Antibody Fv design against a toxin from an uncultured bacterium

The starting design is an antibody Fv that uses both chains to grip a toxin from an uncultured bacterium, or possibly one domain of that toxin. All structures and binding outcomes here come from calculation, not experiment.

Target sequence: MKYLDWDEKKNQKLISERGISFEEIKVAMESGKILDNFDHSNQTHYPGQKIMAVEINGYVYLVPYVEEKKKYFLKTIIPSRKATKKYLRR

Starting design: VH: EVQLVESGGGLVQPGGSLRLSCAASGLTLSSYSMRWVRQAPGKGLEWVSLIVISGTAIYADSVKGRFIISRHNSKNILYLQMNSLRAEDTAVYFCARFSGHGGADVWGQGTAVTVSA VL: DIQLTQSPSFLSASVGDRVTITCRASQGIDSEVAWYQQKPGRAPKLLIYAADLLQSGVPSRFSGSGSGTVFTLTISSLQPEDFATYYCQQAEKVPWTFGQGTKLEIK

The two are predicted to dock like this:
Amino acid sequence: MKYLDWDEKKNQKLISERGISFEEIKVAMESGKILDNFDHSNQTHYPGQKIMAVEINGYVYLVPYVEEKKKYFLKTIIPSRKATKKYLRR
Amino acid sequence: EVQLVESGGGLVQPGGSLRLSCAASGLTLSSYSMRWVRQAPGKGLEWVSLIVISGTAIYADSVKGRFIISRHNSKNILYLQMNSLRAEDTAVYFCARFSGHGGADVWGQGTAVTVSA
Amino acid sequence: DIQLTQSPSFLSASVGDRVTITCRASQGIDSEVAWYQQKPGRAPKLLIYAADLLQSGVPSRFSGSGSGTVFTLTISSLQPEDFATYYCQQAEKVPWTFGQGTKLEIK
């Protein structure tokens, strides 16, 4: 698996506003909690972006990212009640 | 199996200091965001502090600059160092793990802090 | 900060009754609401998260609904063990604020 990278200013904003960090995503991925992986539906505005669906403690997050030669660059963390219901059958 | 047990509460004078501990079993603290929440006697719940996996901490305005959240990963203990204590800090203090974006799914039973002259 | 106001603050009901508690947010919080039950001298217990998702091990008589600014917790058939104070909490943004609580007494 390629290593994970992200913008640390974005990470700090996620922490300060929502209390979640890219490090939580990393731990979930290392624990085998990637539920799905697909291309971003809007390739016109987000060319080359993919989305991981990642479970953290019974909730699913959508994580847009760009795949590079040696790394995945994570863009943001989007909590998704719809994905939670879809993947975890609630 | 998953348990959080707080300790270190007690009676302290205004201006004093106290360190609370939260020992975890059945979960690895360094893999989760952890929070302290308090409840003054006869009152509701108030979020106090959060520490995320990276160790970055955030605080409620009412305690910022006076309280320090931290953890010791190998001991699996979460701490809350409380300095410059005031009467309004009198409360039962809970440590908690939050279940994703939905709330706290694991709570300790709390430790009581009384700040009184 | 996002303020949560619960109604009623106090409720008295009989075993078997259907009970509804409302939580109103001062601004939109999508569906990022949790509900807790707290009995005297005990820690809160998570019942509902994300407005309507039932926490594992919670009886199915508990349900949640709502979006935006108005949310409800419903107990479809009140049991004697449901005597408690109930809190809502918003999980949308820091600081994570709680409602003032609703004390439910069983007659």

Numbering runs sequentially along each chain rather than following an antibody scheme. Heavy-chain CDR-H2 lies against target I15, G19, E23, E24 and V27, while CDR-H3 reaches target Y59, Y61 and P79. Light-chain CDR-L3 covers target S16 through G19, and CDR-L2 meets the helix bearing target R81, T84 and K85. Each candidate is built on the current lead and compared with it.

Light-chain E92Y, in CDR-L3, is predicted to be very harmful. The glutamate only grazes target E17 and R18. With tyrosine, the position gains a backbone hydrogen bond to R18, but heavy-chain I53 and light-chain E32 lose hydrogen bonds elsewhere, suggesting that the ring shifts the whole fit.

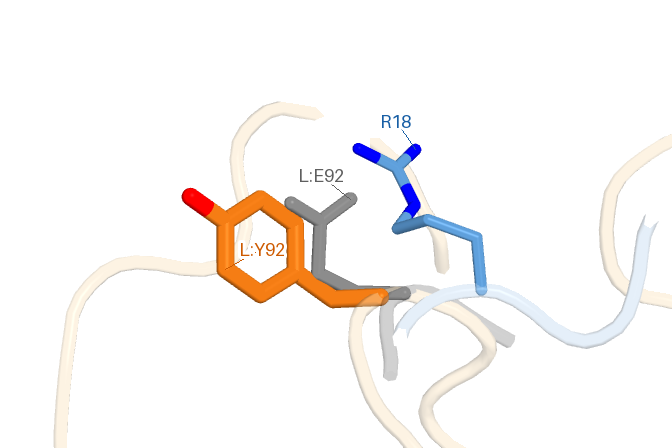
Light-chain E92Y beside target R18, with the old side chain gray, the new one orange and target residues blue. Only one of the repeated predictions is pictured each time, with dashes for its possible hydrogen bonds; only those that persist from model to model count as bonds in the text.

With light-chain V94I, also in CDR-L3, predicted affinity falls sharply. Valine nestles against target S16, E17 and R18. Isoleucine keeps the backbone hydrogen bond to E17 but loses that packing, and several CDR-H2 contacts go too. The site seems to have little room for an extra carbon.

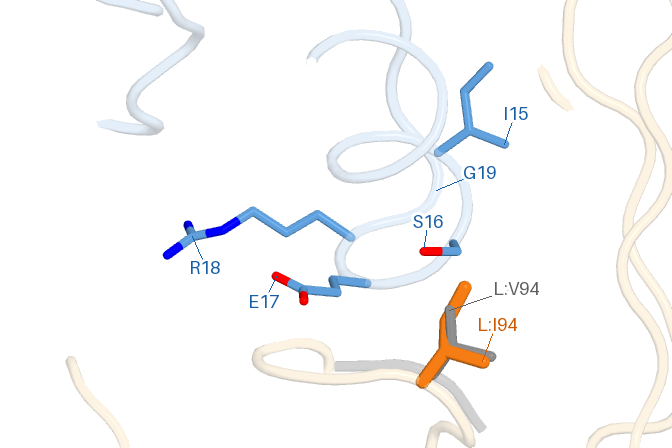
Light-chain V94I with target I15 through G19.

The calculation strongly disfavors light-chain E32M in CDR-L1. Glutamate hydrogen-bonds to target Y59, whereas methionine hardly reaches it. A largely nonpolar side chain is probably a poor partner for the tyrosine hydroxyl.

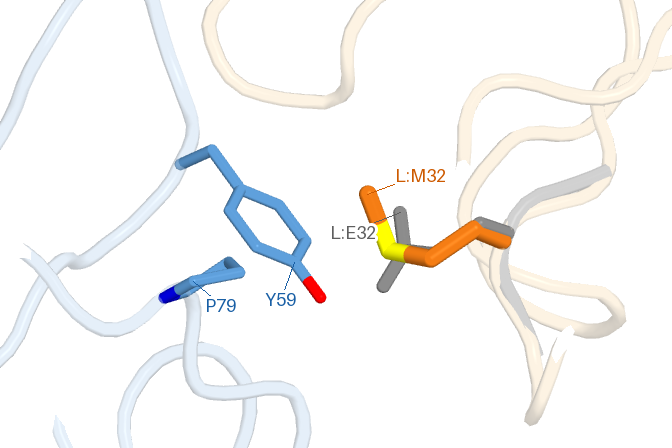
Light-chain E32M with target Y59 and P79.

Heavy-chain F98Y, in CDR-H3, brings a large drop in predicted affinity. Phenylalanine only brushes target N57, and tyrosine adds a hydrogen bond to the backbone of target R18. That gain does not explain the outcome, though the longer rigid side chain may be hard to accommodate.

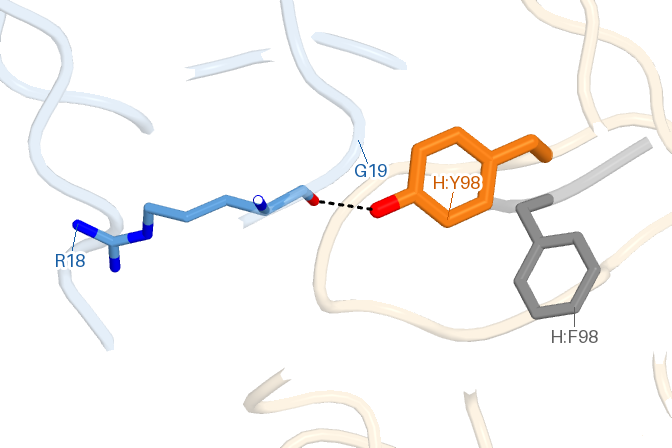
Heavy-chain F98Y with target R18 and G19.

Light-chain A50S, in CDR-L2, is predicted to be severely harmful. Alanine sits against target Y59 and R81, and with serine the complex cannot be placed reliably. Burying a hydroxyl where a methyl fits may be costly.

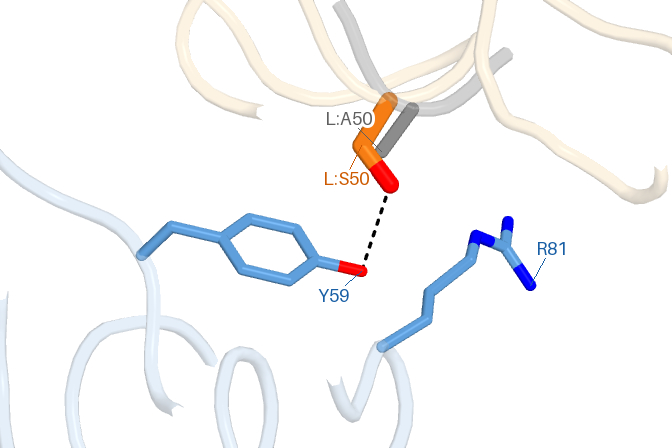
Light-chain A50S with target Y59 and R81.

Heavy-chain Y32N and I53V together with light-chain K93R are favored by the calculation. In CDR-H1, asparagine replaces ring packing on target N57 with a hydrogen bond, a natural pairing of amides, and heavy-chain R97 now rests on N57 too. Valine gives up target V27 but retains the contacts with target E23 and E24. Arginine, like lysine, only skims target E17. No single substitution can take the credit, and all three enter the current lead.

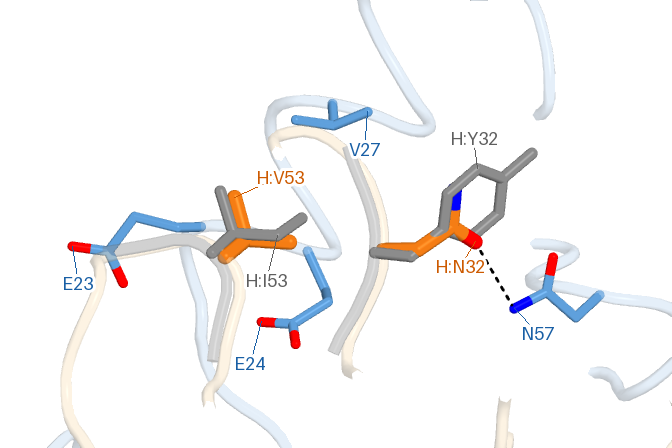
Heavy-chain I53V and Y32N with target E23, E24, V27 and N57.

Predicted affinity falls steeply with heavy-chain V52T in CDR-H2. Threonine still touches target I15, but heavy-chain L50 leaves target G19 and heavy-chain V53 loses its backbone hydrogen bond to target E24. The shapes are similar, so polarity beside the hydrophobic I15 is the likely problem.

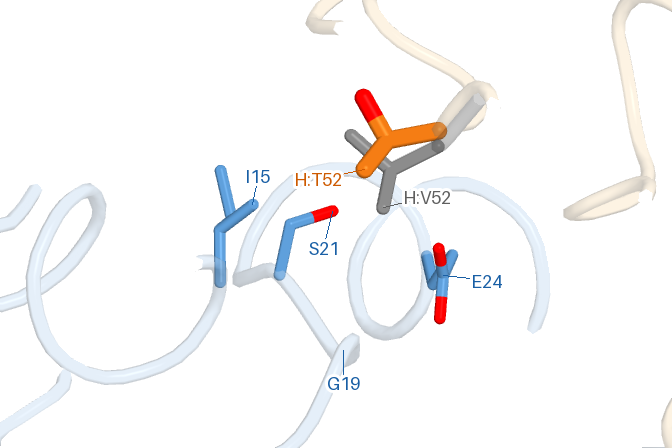
Heavy-chain V52T with target I15, G19, S21 and E24.

Heavy-chain V53Y and T56W with light-chain W96Q are strongly disfavored by the calculation. The original residues contact target E23 and E24, I15, and G19, respectively, and the candidate has no dependable binding geometry. Crowding in CDR-H2 or loss of the tryptophan over G19 could be responsible.

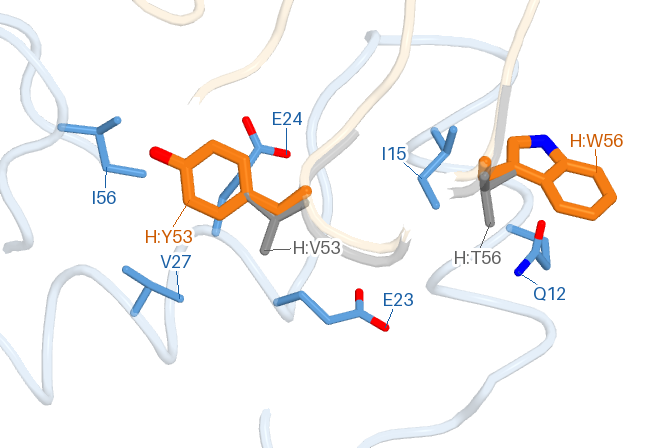
Heavy-chain V53Y and T56W with target Q12, I15, E23, E24, V27 and I56.

Combining heavy-chain V52A with light-chain S31Q and L54I is predicted to be very harmful. Beforehand, these positions touch target I15, R81 and, through the backbone, R89. Afterward, the placement is uncertain. Alanine may leave a gap at I15, but its effect is not isolated.

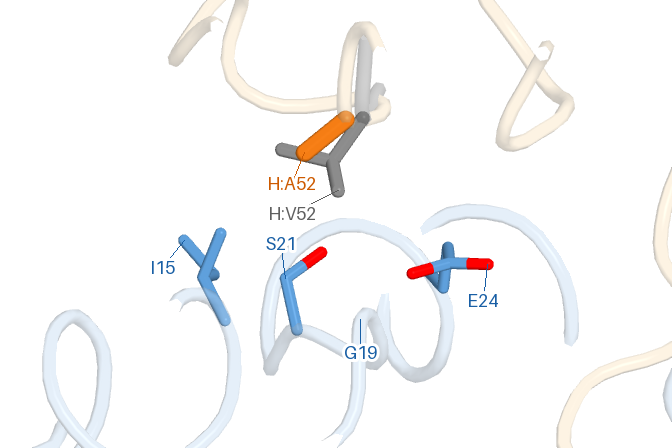
Heavy-chain V52A with target I15, G19, S21 and E24.

Predicted affinity rises with heavy-chain F98Q. Phenylalanine has no consistent target contact, whereas glutamine hydrogen-bonds to the backbone of target G19. Heavy-chain V52 also gains G19 and heavy-chain G100 forms a backbone hydrogen bond to target Y61, although contacts with target E24 and P79 are lost. A flexible amide seems to suit this exposed backbone better than either ring. The substitution joins the current lead.

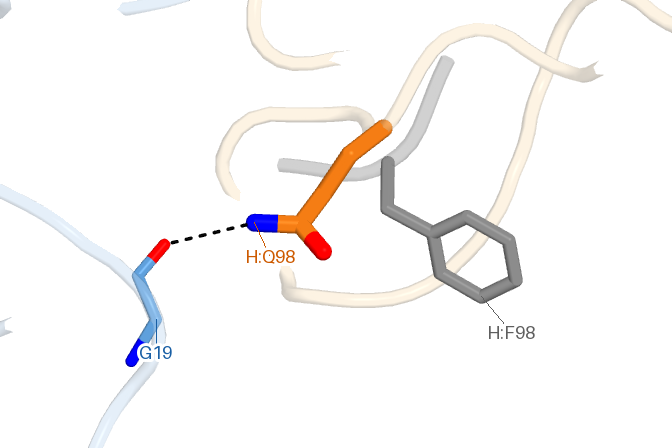
Heavy-chain F98Q with target G19.

The calculation heavily disfavors heavy-chain S33Y with I58F. Serine hydrogen-bonds to target E24, and isoleucine lies at the edge of target I15 and S16. With both rings present, no reliable pose emerges, perhaps because they crowd the interface and displace the serine's bond.

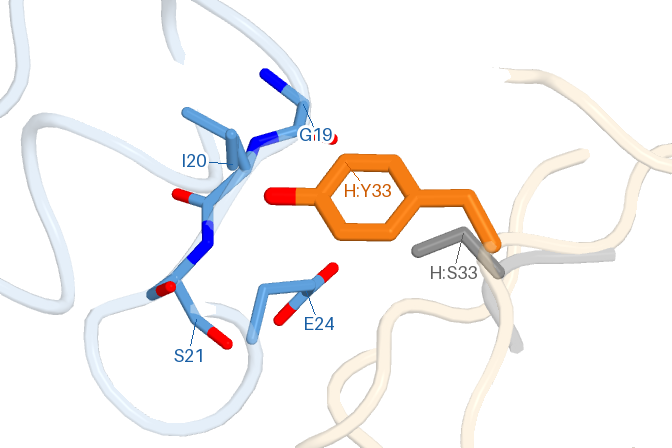
Heavy-chain S33Y, laid onto the earlier design's pose, with target G19, I20, S21 and E24.

Heavy-chain I58V, in CDR-H2, is predicted to be harmless, with essentially no change. Valine settles against target I15, which isoleucine only grazes. Either branched side chain appears adequate, and the current lead keeps isoleucine.

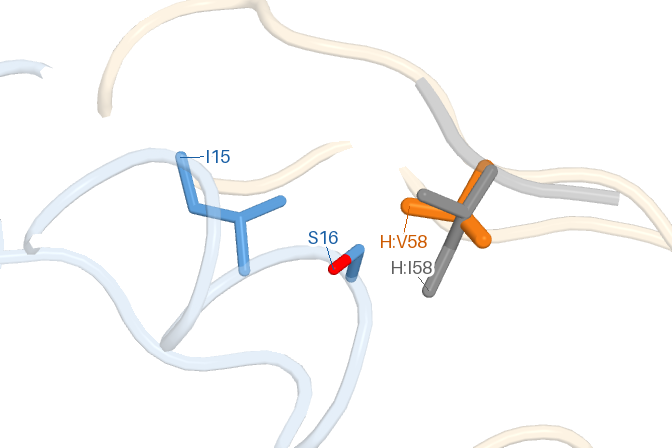
Heavy-chain I58V with target I15 and S16.

Heavy-chain S54K and G100I plus light-chain D52E cause a large fall in predicted affinity. Lysine adds salt bridges to target E8 and E23. Isoleucine keeps the glycine's backbone bond and adds packing on target I20, E24, I56 and Y61. Glutamate preserves the salt bridges to target R81 and K85. These richer contacts do not explain the loss, though replacing glycine could strain CDR-H3.

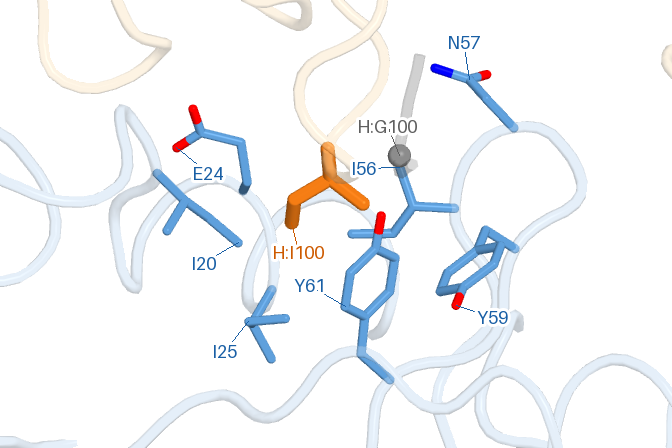
Heavy-chain G100I with target I20, E24, I25, I56, N57, Y59 and Y61.

Heavy-chain H101Y with light-chain S31Q and L53D is predicted to be strongly harmful. Tyrosine extends beyond histidine's contact with target Y59 to target P79 and R81, and glutamine adds a hydrogen bond to R81. Aspartate trades leucine's packing on target T84 and K85 for a salt bridge to K85. Light-chain A50 loses both Y59 and R81, so the new polar bonds may come at the expense of a closer fit.

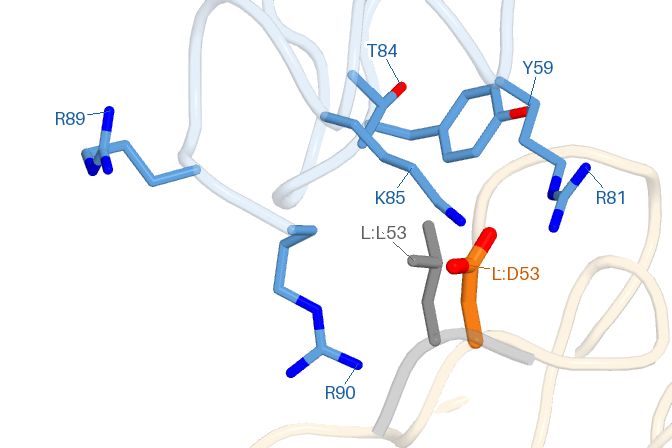
Light-chain L53D with target Y59, R81, T84, K85, R89 and R90.

Heavy-chain V52M and G100S with light-chain V94W are likewise strongly disfavored by the calculation. The original residues fit against target I15 and G19, Y61, and S16 through R18, respectively. The candidate cannot be positioned with confidence, plausibly because all three close-fitting residues grow at once.

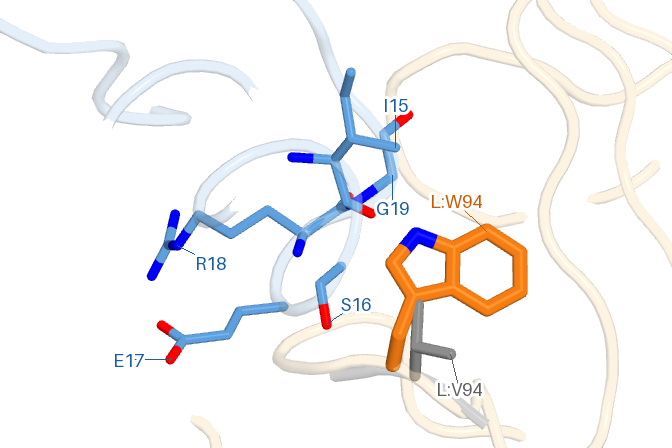
Light-chain V94W with target I15 through G19.

Predicted affinity falls with heavy-chain Q98N and light-chain S31Y and L53W. The shorter asparagine loses the hydrogen bond to target G19. Tyrosine leans on target R81, which serine scarcely reaches, and tryptophan extends leucine's contacts to target L88 and R90, but light-chain A50 loses its packing on R81. The added aromatic surface apparently fails to offset these losses.

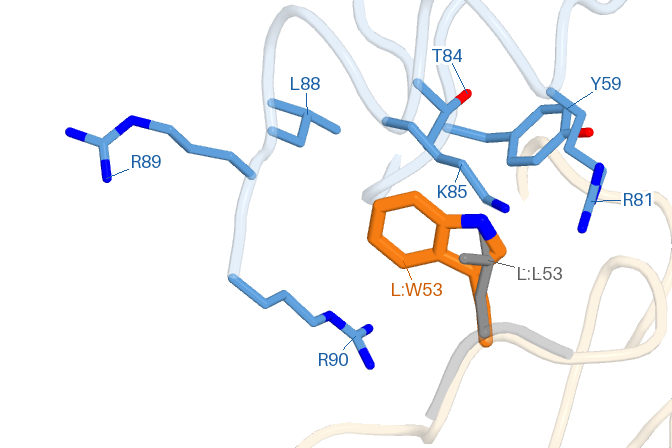
Light-chain L53W with target Y59, R81, T84, K85 and L88 through R90.

Heavy-chain S31W, in CDR-H1, is predicted to be harmful. Tryptophan lies on target V27, which serine only approaches. No contact loss accounts for the result, but the large ring may fit awkwardly at this edge.

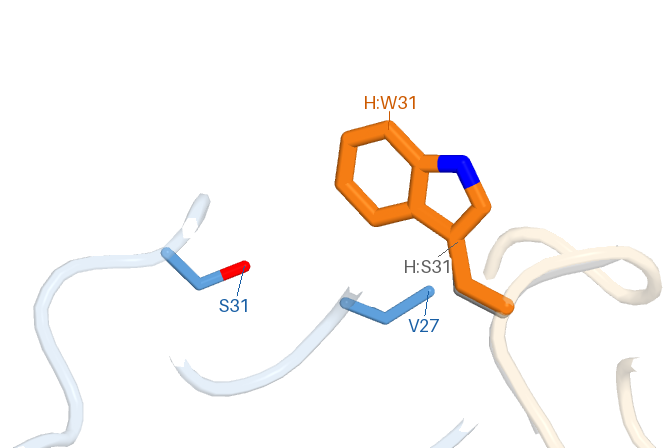
Heavy-chain S31W with target V27 and target S31.

Heavy-chain S54G with H101N is predicted to be helpful. Glycine largely gives up serine's contact with target E23, while asparagine stays against target Y59 as histidine does. Heavy-chain V52 now packs against target S21, and heavy-chain V53 makes a backbone hydrogen bond to it. Glycine may let CDR-H2 settle closer, though the two effects are not separated. Both substitutions are kept.

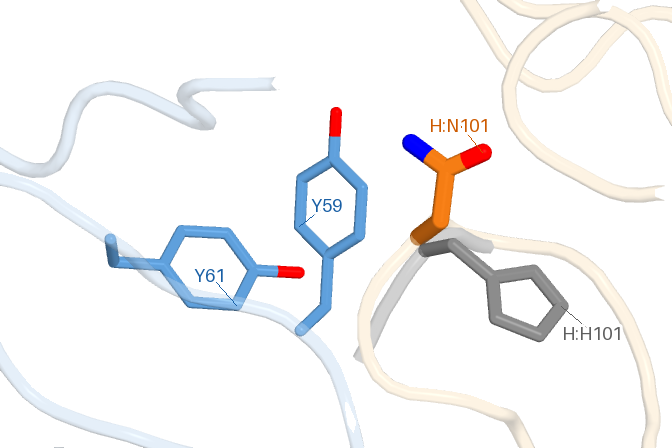
Heavy-chain H101N with target Y59 and Y61.

That candidate is the best overall, with a confidently modelled interface and much stronger predicted binding than the start. It carries heavy-chain Y32N, I53V, S54G, F98Q and H101N, and light-chain K93R.

Final design: VH: EVQLVESGGGLVQPGGSLRLSCAASGLTLSSNSMRWVRQAPGKGLEWVSLIVVGGTAIYADSVKGRFIISRHNSKNILYLQMNSLRAEDTAVYFCARQSGNGGADVWGQGTAVTVSA VL: DIQLTQSPSFLSASVGDRVTITCRASQGIDSEVAWYQQKPGRAPKLLIYAADLLQSGVPSRFSGSGSGTVFTLTISSLQPEDFATYYCQQAERVPWTFGQGTKLEIK

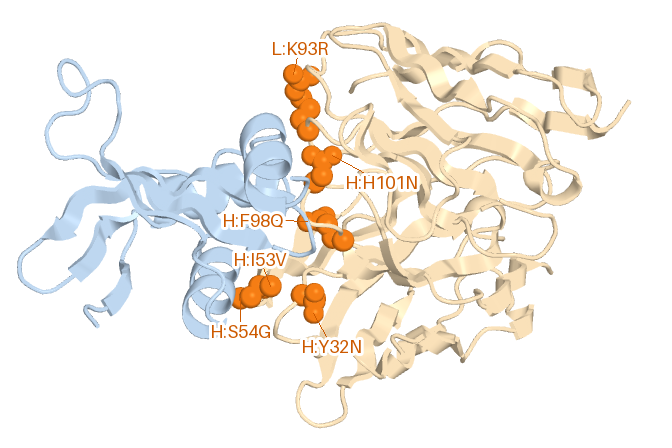
The final complex, with the target pale blue, the binder pale orange and side chains that differ from the start as orange spheres.

Against this target, the predictions favor close fit and well-placed hydrogen bonds over added bulk. The target's I15 to G19 stretch takes compact nonpolar residues, notably heavy-chain V52 and light-chain V94, with heavy-chain L50 and light-chain W96 covering G19. The target's G19 backbone, E24 and N57 pair with polar side chains at heavy-chain Q98, S33 and N32. Heavy-chain V53 and G100 bond through their backbones to target S21 and Y61, and the best design has small residues at heavy-chain 54 and 101. Around target Y59 and the R81 to K85 helix, the favored arrangement keeps light-chain E32, a small nonpolar A50, an acidic D52 and a hydrophobic L53.

The predictions argue against hydroxyls at heavy-chain 52 and light-chain 50, enlarging light-chain 94, and introducing large rings at heavy-chain 31 or light-chain 92. Replacing heavy-chain G100 also warrants caution, although it is tested only in combination. Extra contacts alone are a poor guide, since several candidates gain them while predicted affinity falls.